The target was an anti-sigma factor antagonist from Clostridiaceae.

Target sequence: MIIETYIQEHIKIVKISGEVNFENYREFGEGLMRSIKGSHNILLDLEGLTYLNSMGLSCIVKAYAFVKKDKRDFKLCALKEPIKKLFTITKLDKMIALYETLEDARSAYKK

Starting binder sequence: MEEKYSLEDIDPDEFDELFEELNEKVVKIGKKYKGKLDDDEKDELKDEFEDYAERLFERFVKKNKPSESSAEIIYILLRDLMLGGGLELAQ

Here is the predicted structure of the unmutated complex.
Amino acid sequence: MIIETYIQEHIKIVKISGEVNFENYREFGEGLMRSIKGSHNILLDLEGLTYLNSMGLSCIVKAYAFVKKDKRDFKLCALKEPIKKLFTITKLDKMIALYETLEDARSAYKK
Amino acid sequence: MEEKYSLEDIDPDEFDELFEELNEKVVKIGKKYKGKLDDDEKDELKDEFEDYAERLFERFVKKNKPSESSAEIIYILLRDLMLGGGLELAQ
């Protein structure tokens, strides 16, 4: 799995590609926590994420909790259907803002 | 979409401890049931996870005294993530 970050219009975009599974979820969690450091509002771009299990999901919730405690916004976009279902069955879709596309999420940040 | 759910009152380090313990147990229990998922075994898996999730929840609540809304979210996450992850690993 690969994590790439860039800043665009005061938002830090964290692009995640590949698979998060029980063999690499610790590496994923550590990389994600490093990626969200700083003062920027966060947008996870999950277009390249092809598999996510419960362990990977817990890493995202940890990152969410950190960013929200730091009084920053945390949004997700471009979830593939199997991954979106994980958020739905755990009710995380009611807590974390999900958007269909990167542009929809960026527009939400601009109000 | 509902604004009543928030985790802002929870220390991120406490989240880290909680989910590390959860994930270790998910792996252990899921591997225990690897290749053994008929309906009776799914019920046993569910019961084992629910029991452990309740113990983790009670300990976390006693230590952290979260708001009611945060406590609700944490309980749902512990129960549902453990069951989902365990079923994945057991298959």

All structures and binding outcomes described here were computed predictions, and none was measured experimentally.

## Trial 1: Glu88His

Glu88His was predicted to weaken binding and was discarded. It replaced a carboxylate in the binder's third helix with a largely neutral ring. Neither design could be placed reliably on the target, so no contact explained the decline.

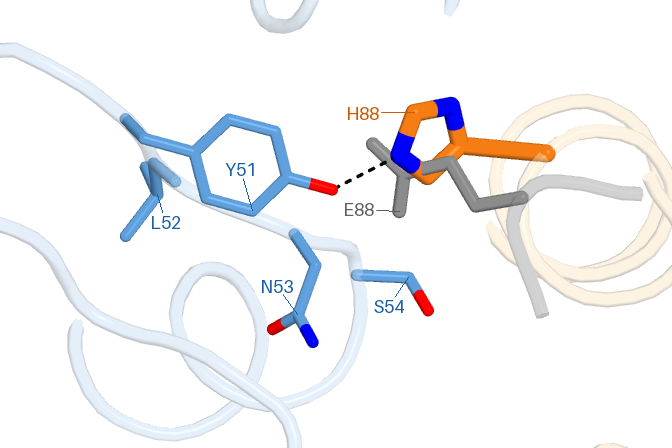
Glu88His with target Tyr51, Leu52, Asn53 and Ser54, showing the old side chain in gray, the new one in orange and the target's residues in blue. In every panel, a dashed line is a polar contact in that particular model; the description keeps to bonds found in a majority of the models.

## Trial 2: Glu2Lys, Ser6Thr, Leu81Lys

The model suggested that Glu2Lys, Ser6Thr and Leu81Lys together left affinity lower than before. They added positive charge to the binder's N-terminal loop and third helix, but without a dependable pose the loss could not be traced to either region.

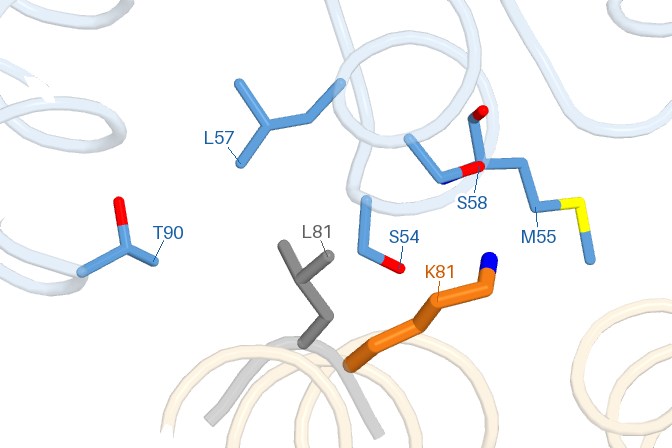
Leu81Lys with target Ser54, Met55, Leu57, Ser58 and Thr90.

## Trial 3: Asp80Leu, Leu81Arg

Carrying Asp80Leu and Leu81Arg, the binder was expected to be weaker than the starting design. At adjacent positions in the third helix, an acidic side chain became hydrophobic and a hydrophobic one became basic. The binding geometry remained uncertain and offered no explanation.

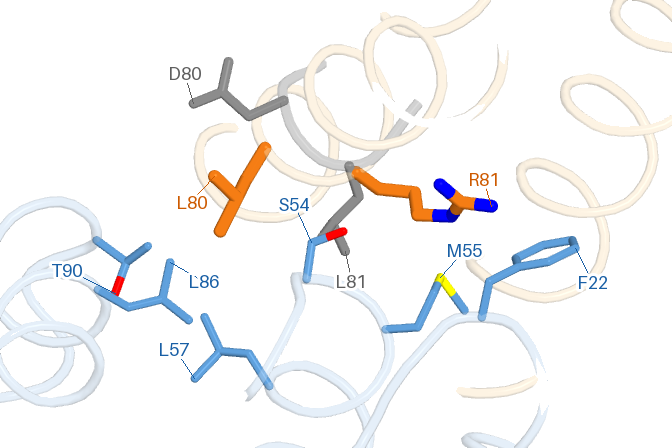
Asp80Leu and Leu81Arg, with the old binder laid onto the new pose, among target Phe22, Ser54, Met55, Leu57, Leu86 and Thr90.

## Trial 4: Ser69Ala, Gly84Glu

Ser69Ala with Gly84Glu had no appreciable effect on predicted binding, and the pair was not retained. Both lay in the third helix and introduced residues that generally favor helical structure, yet the binder still had no settled position on the target.

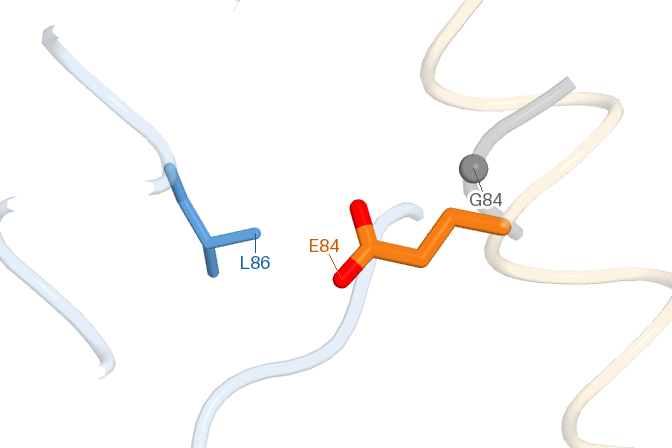
Gly84Glu with target Leu86.

## Trial 5: Tyr5Lys, Pro12Ala, Glu88His

According to the model, Tyr5Lys, Pro12Ala and Glu88His lowered affinity. The binder lost an aromatic ring from its N-terminal loop, a proline from its first helix and a negative charge from its third. No trustworthy contacts were available, and since Glu88His had been unfavorable alone, the other substitutions could not be judged.

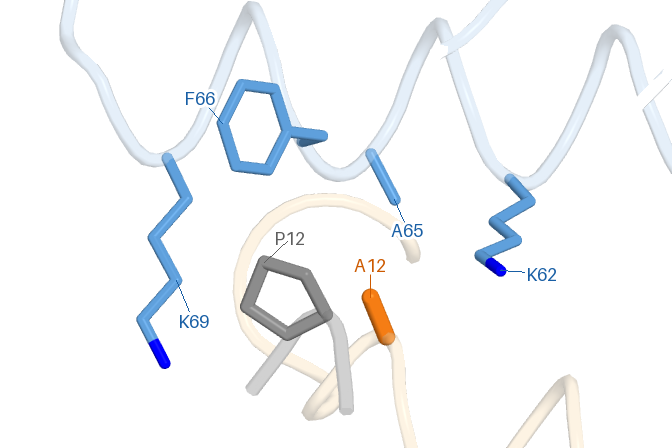
Pro12Ala with target Lys62, Ala65, Phe66 and Lys69.

## Trial 6: Gly84Glu

With Gly84Glu alone, the design was predicted to bind about as well as the starting sequence, which remained the best design so far. Replacing this flexible glycine with an acidic side chain was insufficient to establish a defined interface.

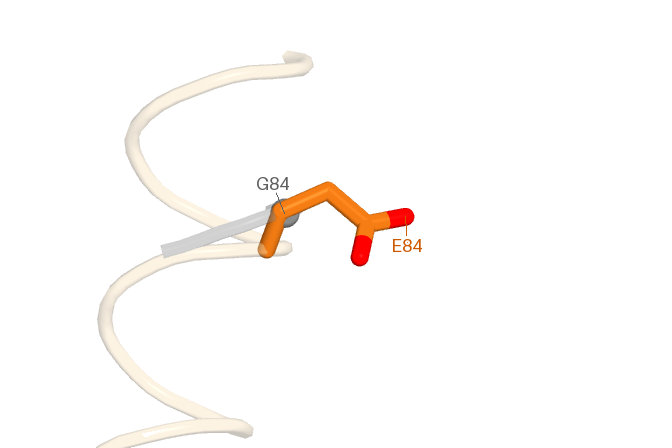
Gly84Glu, with no target residue close enough to be drawn.

## Trial 7: Leu81Arg

Leu81Arg weakened predicted binding. Although there were again no reliable contacts to interpret, the trial showed that a basic residue in place of this third-helix leucine was unfavorable by itself, which may partly account for trials 2 and 3.

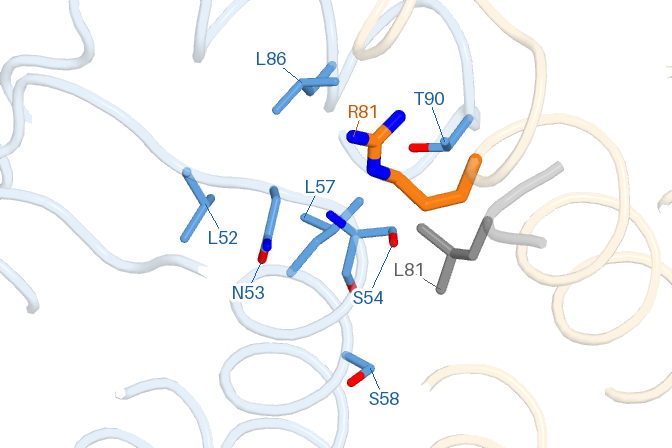
Leu81Arg with target residues including Ser54, Leu57, Ser58 and Thr90.

## Trial 8: Ser69Ala, Ile76Leu

The model suggested that Ser69Ala and Ile76Leu left affinity higher than before, and this became the best design so far. A well-defined complex emerged, in which binder Leu76 rested against target Thr90 and Lys91, while binder Ala69 made no persistent contact.

Leucine branches farther from the backbone than isoleucine and is more readily accommodated in a helix, so it may have fitted better against the threonine methyl group and the hydrocarbon stem of the lysine. Ile76Leu was not tested alone, however, and the gain belonged to the pair.

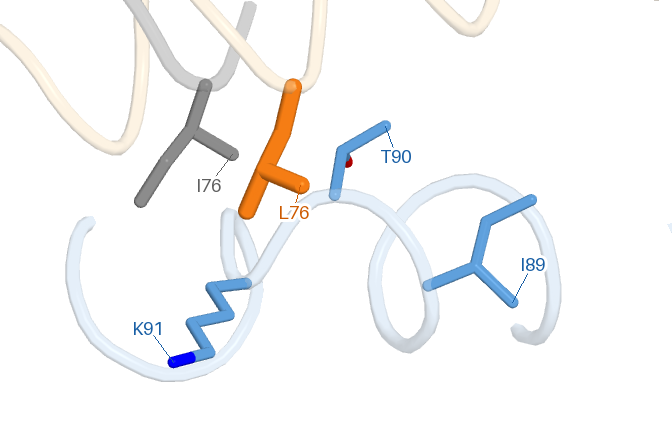
Ile76Leu with target Ile89, Thr90 and Lys91.

## Trial 9: Pro12Ala, Ile73Ser

Carrying Pro12Ala and Ile73Ser, the binder was predicted to be far weaker than the best design so far. Binder Pro12, in the first helix, had lain against target Phe66 and Lys69, and binder Ile73, in the third, against target Lys91 and Met95. With smaller side chains at both positions, one of them polar, the defined pose disappeared, plausibly because nonpolar packing had been thinned on both helices at once.

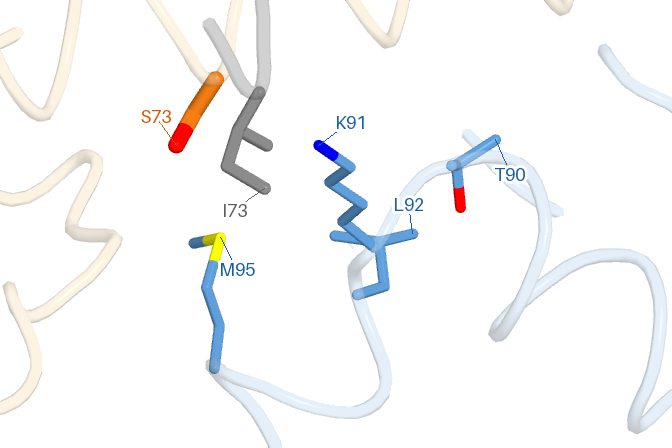
Ile73Ser with target Thr90, Lys91, Leu92 and Met95.

## Trial 10: Glu8Lys, Ile73Ser, Gly84Glu

Glu8Lys, Ile73Ser and Gly84Glu weakened modelled binding and left the binder's placement uncertain. Glu8, in the binder's loop, had contacted target Lys68, where a lysine might be repelled, whereas binder Gly84 had made no lasting contact. The recurrence of Ile73Ser suggested that serine was a poor partner for target Met95, although its effect was never isolated.

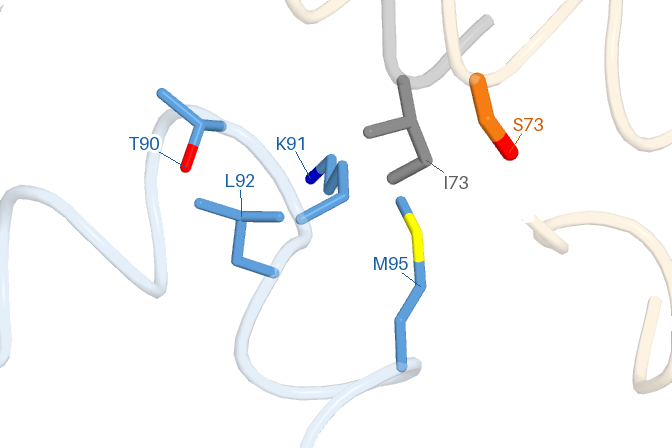
Ile73Ser with target Thr90, Lys91, Leu92 and Met95.

## Trial 11: Arg79Ala, Gly84Glu, Gly85Leu

In the model, Arg79Ala, Gly84Glu and Gly85Leu raised affinity greatly, and all three were carried forward. Binder Glu84 now packed against target Ser54. Leu85 gave up the glycine's faint contact with that serine, and position 79 had no consistent target partner before or after. Elsewhere, binder Phe15 reached target Ser58, while binder Leu89 left target Phe22.

Replacing consecutive glycines probably stiffened the third helix, and the more negative net charge may have suited a site bordered by lysines. Gly84Glu had been neutral in the starting design, so any benefit from it apparently depended on the surrounding sequence.

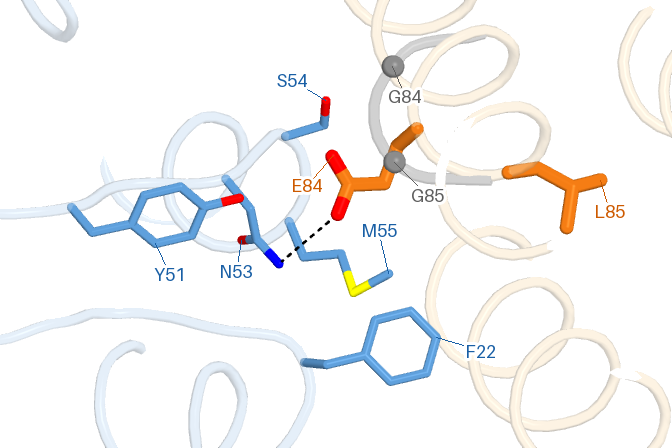
Gly84Glu and Gly85Leu with target Phe22, Tyr51, Asn53, Ser54 and Met55.

## Trial 12: Glu84Arg

With Glu84Arg, the binder was expected to be much weaker than the best design so far. The glutamate had lain against target Ser54, whereas the arginine variant could not be positioned with confidence. That serine sits at the start of a target helix, where exposed backbone amides tend to favor negative charge, so a bulky cation may have been poorly matched.

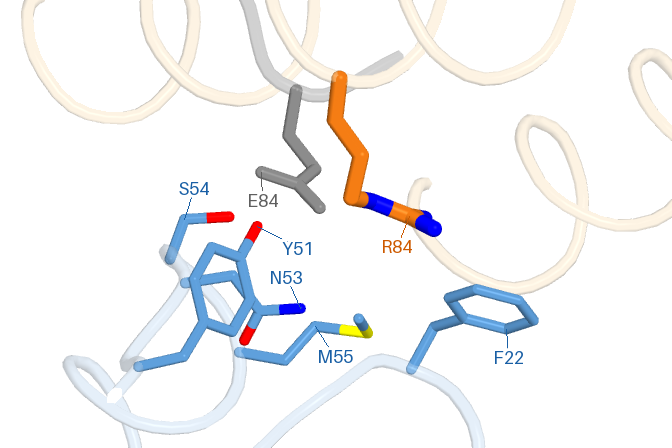
Glu84Arg with target Phe22, Tyr51, Asn53, Ser54 and Met55.

## Trial 13: Tyr5Lys

Tyr5Lys sharply weakened predicted binding. Tyr5, in the binder's N-terminal loop, had packed against target Lys94 and Met95, but the lysine found no stable partner. An aromatic ring can cover both methionine and the stem of a lysine, whereas another positive charge would probably be repelled.

The disturbance extended beyond this position. Binder Pro12 lost contact with target Ala65 and Phe66, and binder Ile73 with target Lys91. New contacts from binder Glu8 to target Ala65 and Lys69, and from binder Glu72 to target Lys91, evidently did not compensate.

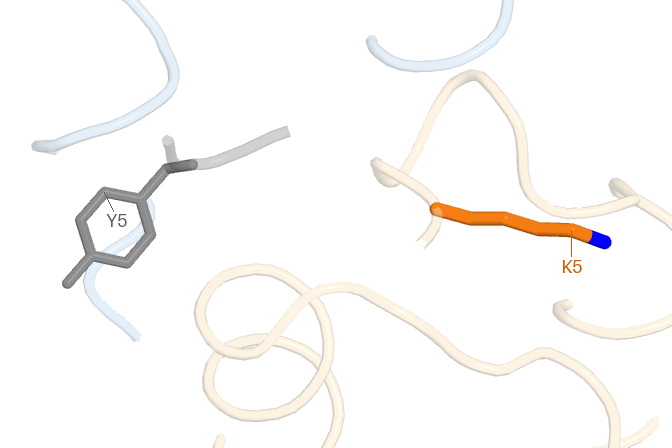
Tyr5Lys, with the old binder laid onto the new pose and no target residue close enough to be drawn.

## Trial 14: Ile73Leu

The model suggested that Ile73Leu left affinity about where it was, and isoleucine was kept. Binder Ile73 had touched target Lys91, Leu92 and Met95, while leucine reached only Met95. Preserving hydrophobic bulk against the methionine therefore seemed to matter more than the exact shape of the side chain.

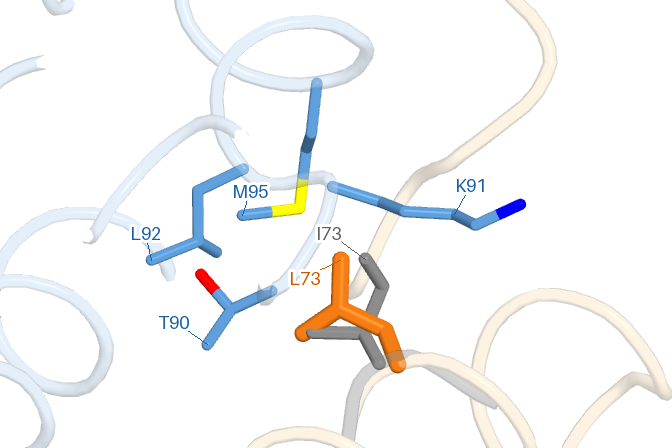
Ile73Leu with target Thr90, Lys91, Leu92 and Met95.

## Trial 15: Lys31Asn

Carrying Lys31Asn, the binder was predicted to be stronger, and it became the best design so far. Lys31, in the binder's first helix, had only grazed target Phe22, and the shorter, neutral asparagine made no sustained contact, so local packing did not explain the gain.

The benefit may have been indirect. Binder Ser6 acquired a backbone hydrogen bond to target Tyr64, and binder Asp13 and Glu72 came to rest against target Phe66 and Lys91, respectively, although binder Phe15 lost its contact with target Ser58.

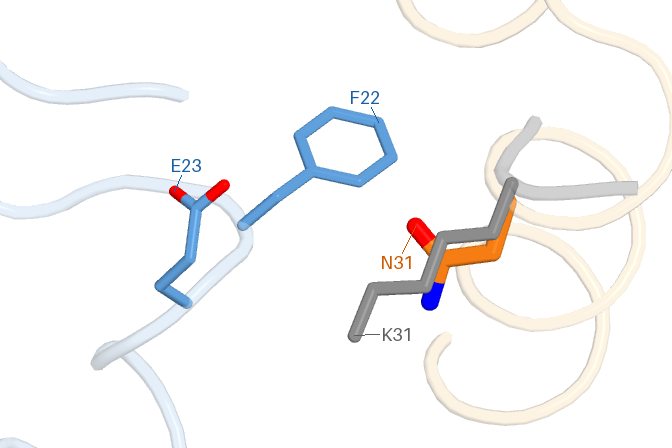
Lys31Asn with target Phe22 and Glu23.

## Trial 16: Glu8Lys, Leu81Arg

Glu8Lys with Leu81Arg severely weakened computed binding, and no reliable pose remained. Lost contacts explained little, since binder Glu8 no longer engaged the target consistently and Leu81 only brushed target Ser54 and Met55. The added positive charge may have conflicted with the target's lysines, or arginine may have disturbed the packing of the third helix.

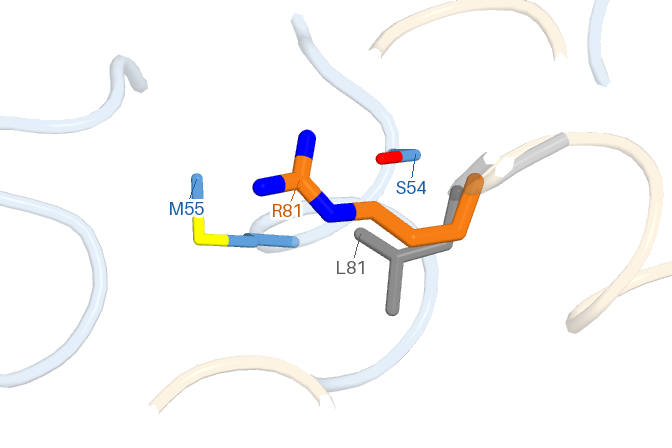
Leu81Arg with target Ser54 and Met55.

## Trial 17: Asp80Leu, Glu88His

The model indicated that Asp80Leu and Glu88His left affinity lower than before. Binder Asp80 had hydrogen-bonded to target Ser54, including through the backbone, and packed against target Thr90. Leucine touched target Ser54 and Leu86 but could not replace the hydrogen bonding, while binder His88 kept the glutamate's contact with target Phe22.

Binder Phe15 regained target Ser58, but binder Ser6, Asp13 and Ile73 parted from target Tyr64, Phe66 and Lys91, respectively. Loss of the polar anchor was a plausible cause, although Glu88His, unfavorable in trial 1, may have contributed.

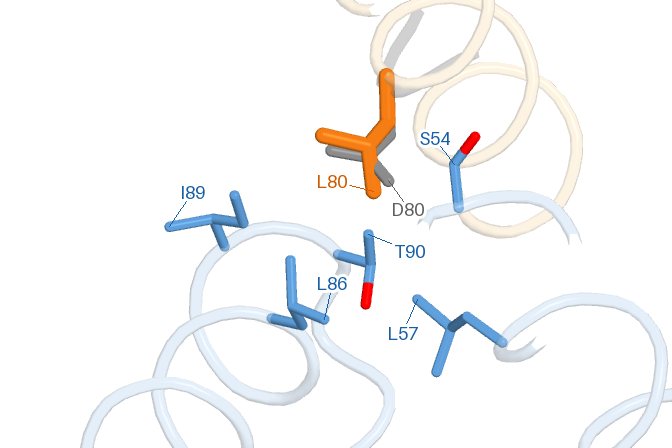
Asp80Leu with target Ser54, Leu57, Leu86, Ile89 and Thr90.

## Trial 18: Glu8Lys, Pro12Ala, Leu81Arg

With Glu8Lys, Pro12Ala and Leu81Arg, the binder was expected to be far weaker than the best design so far, and its pose became indeterminate. The ring of binder Pro12 had sat against target Ala65, Phe66 and Lys69, a surface that alanine would probably cover less fully. The other substitutions had already caused a large decline in trial 16, so the proline's contribution remained unresolved.

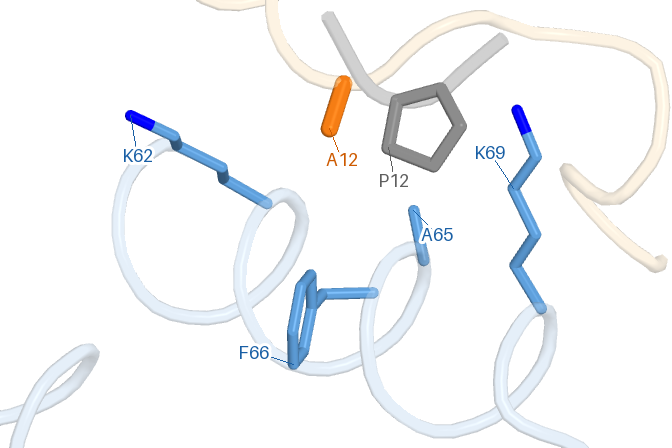
Pro12Ala with target Lys62, Ala65, Phe66 and Lys69.

## Trial 19: Asp16Phe, Glu84Val, Glu88Gln

Asp16Phe, Glu84Val and Glu88Gln greatly weakened predicted binding and left no dependable complex. Asp16, in the binder's first helix, had formed a salt bridge with target Lys62. Binder Glu84 had contacted target Asn53 and Ser54, and binder Glu88 had lain against target Phe22. Each substitution removed a carboxylate, which was consistent with a preference for an acidic binder, although their individual effects could not be separated.

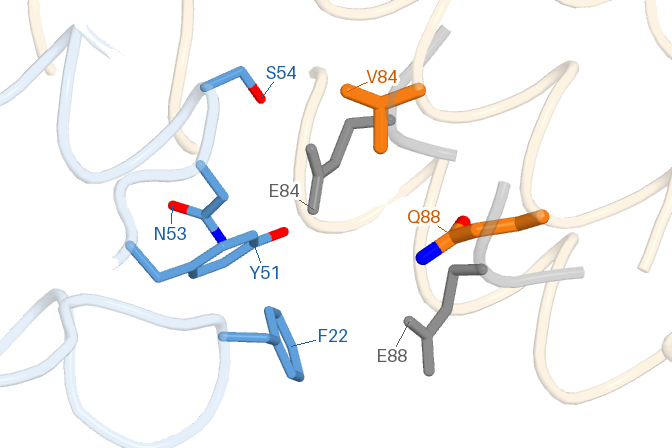
Glu84Val and Glu88Gln with target Phe22, Tyr51, Asn53 and Ser54.

## The final design and the target's preferences

The best design overall came from trial 15 and carried Lys31Asn, Ser69Ala, Ile76Leu, Arg79Ala, Gly84Glu and Gly85Leu. It was predicted to bind far better than the starting design, through a confidently modelled interface.

Final binder sequence: MEEKYSLEDIDPDEFDELFEELNEKVVKIGNKYKGKLDDDEKDELKDEFEDYAERLFERFVKKNKPSEASAEIIYLLLADLMLELGLELAQ

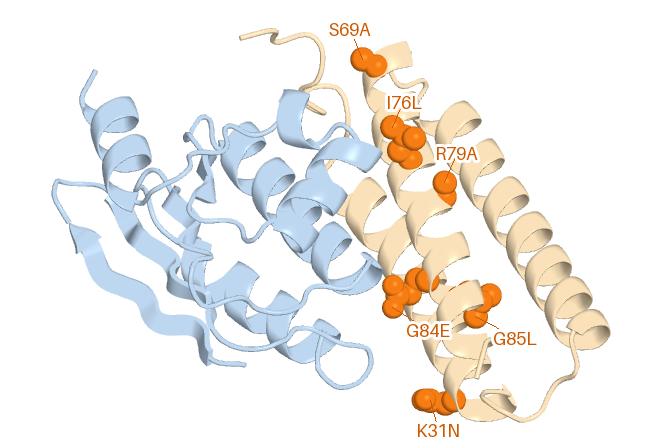
The final complex, with the target in pale blue, the binder in pale orange and the side chains that differ from the start as orange spheres.

The predictions favored nonpolar packing from the binder's loop and from its first and third helices. In the loop, aromatic Tyr5 and aliphatic Leu7 covered target Met95. In the third helix, isoleucine or leucine served at position 73, Leu76 met target Thr90 and Lys91, and Leu77 met target Leu57, Val61 and Thr90. In the first helix, Pro12, Phe15, Phe19 and Val27 lay against target Phe66, Val61, Ser58 and Phe22, respectively, although none was varied alone.

The favored polar positions were mostly acidic: binder Asp80 and Glu84 beside target Ser54, and binder Asp11, Asp16 and Glu72 in salt bridges with target Lys69, Lys62 and Lys91, respectively. Binder Asn23 added a hydrogen bond to target Ser58. Asparagine was preferred to lysine at binder position 31, and helix-forming residues at positions 79, 84 and 85 were favored as a group.

The predictions argued most directly against lysine at binder position 5, arginine at 81 or 84, and histidine at 88. On the weaker evidence of combined substitutions, they also disfavored shrinking Pro12, making position 73 polar, and removing the carboxylates that faced the target.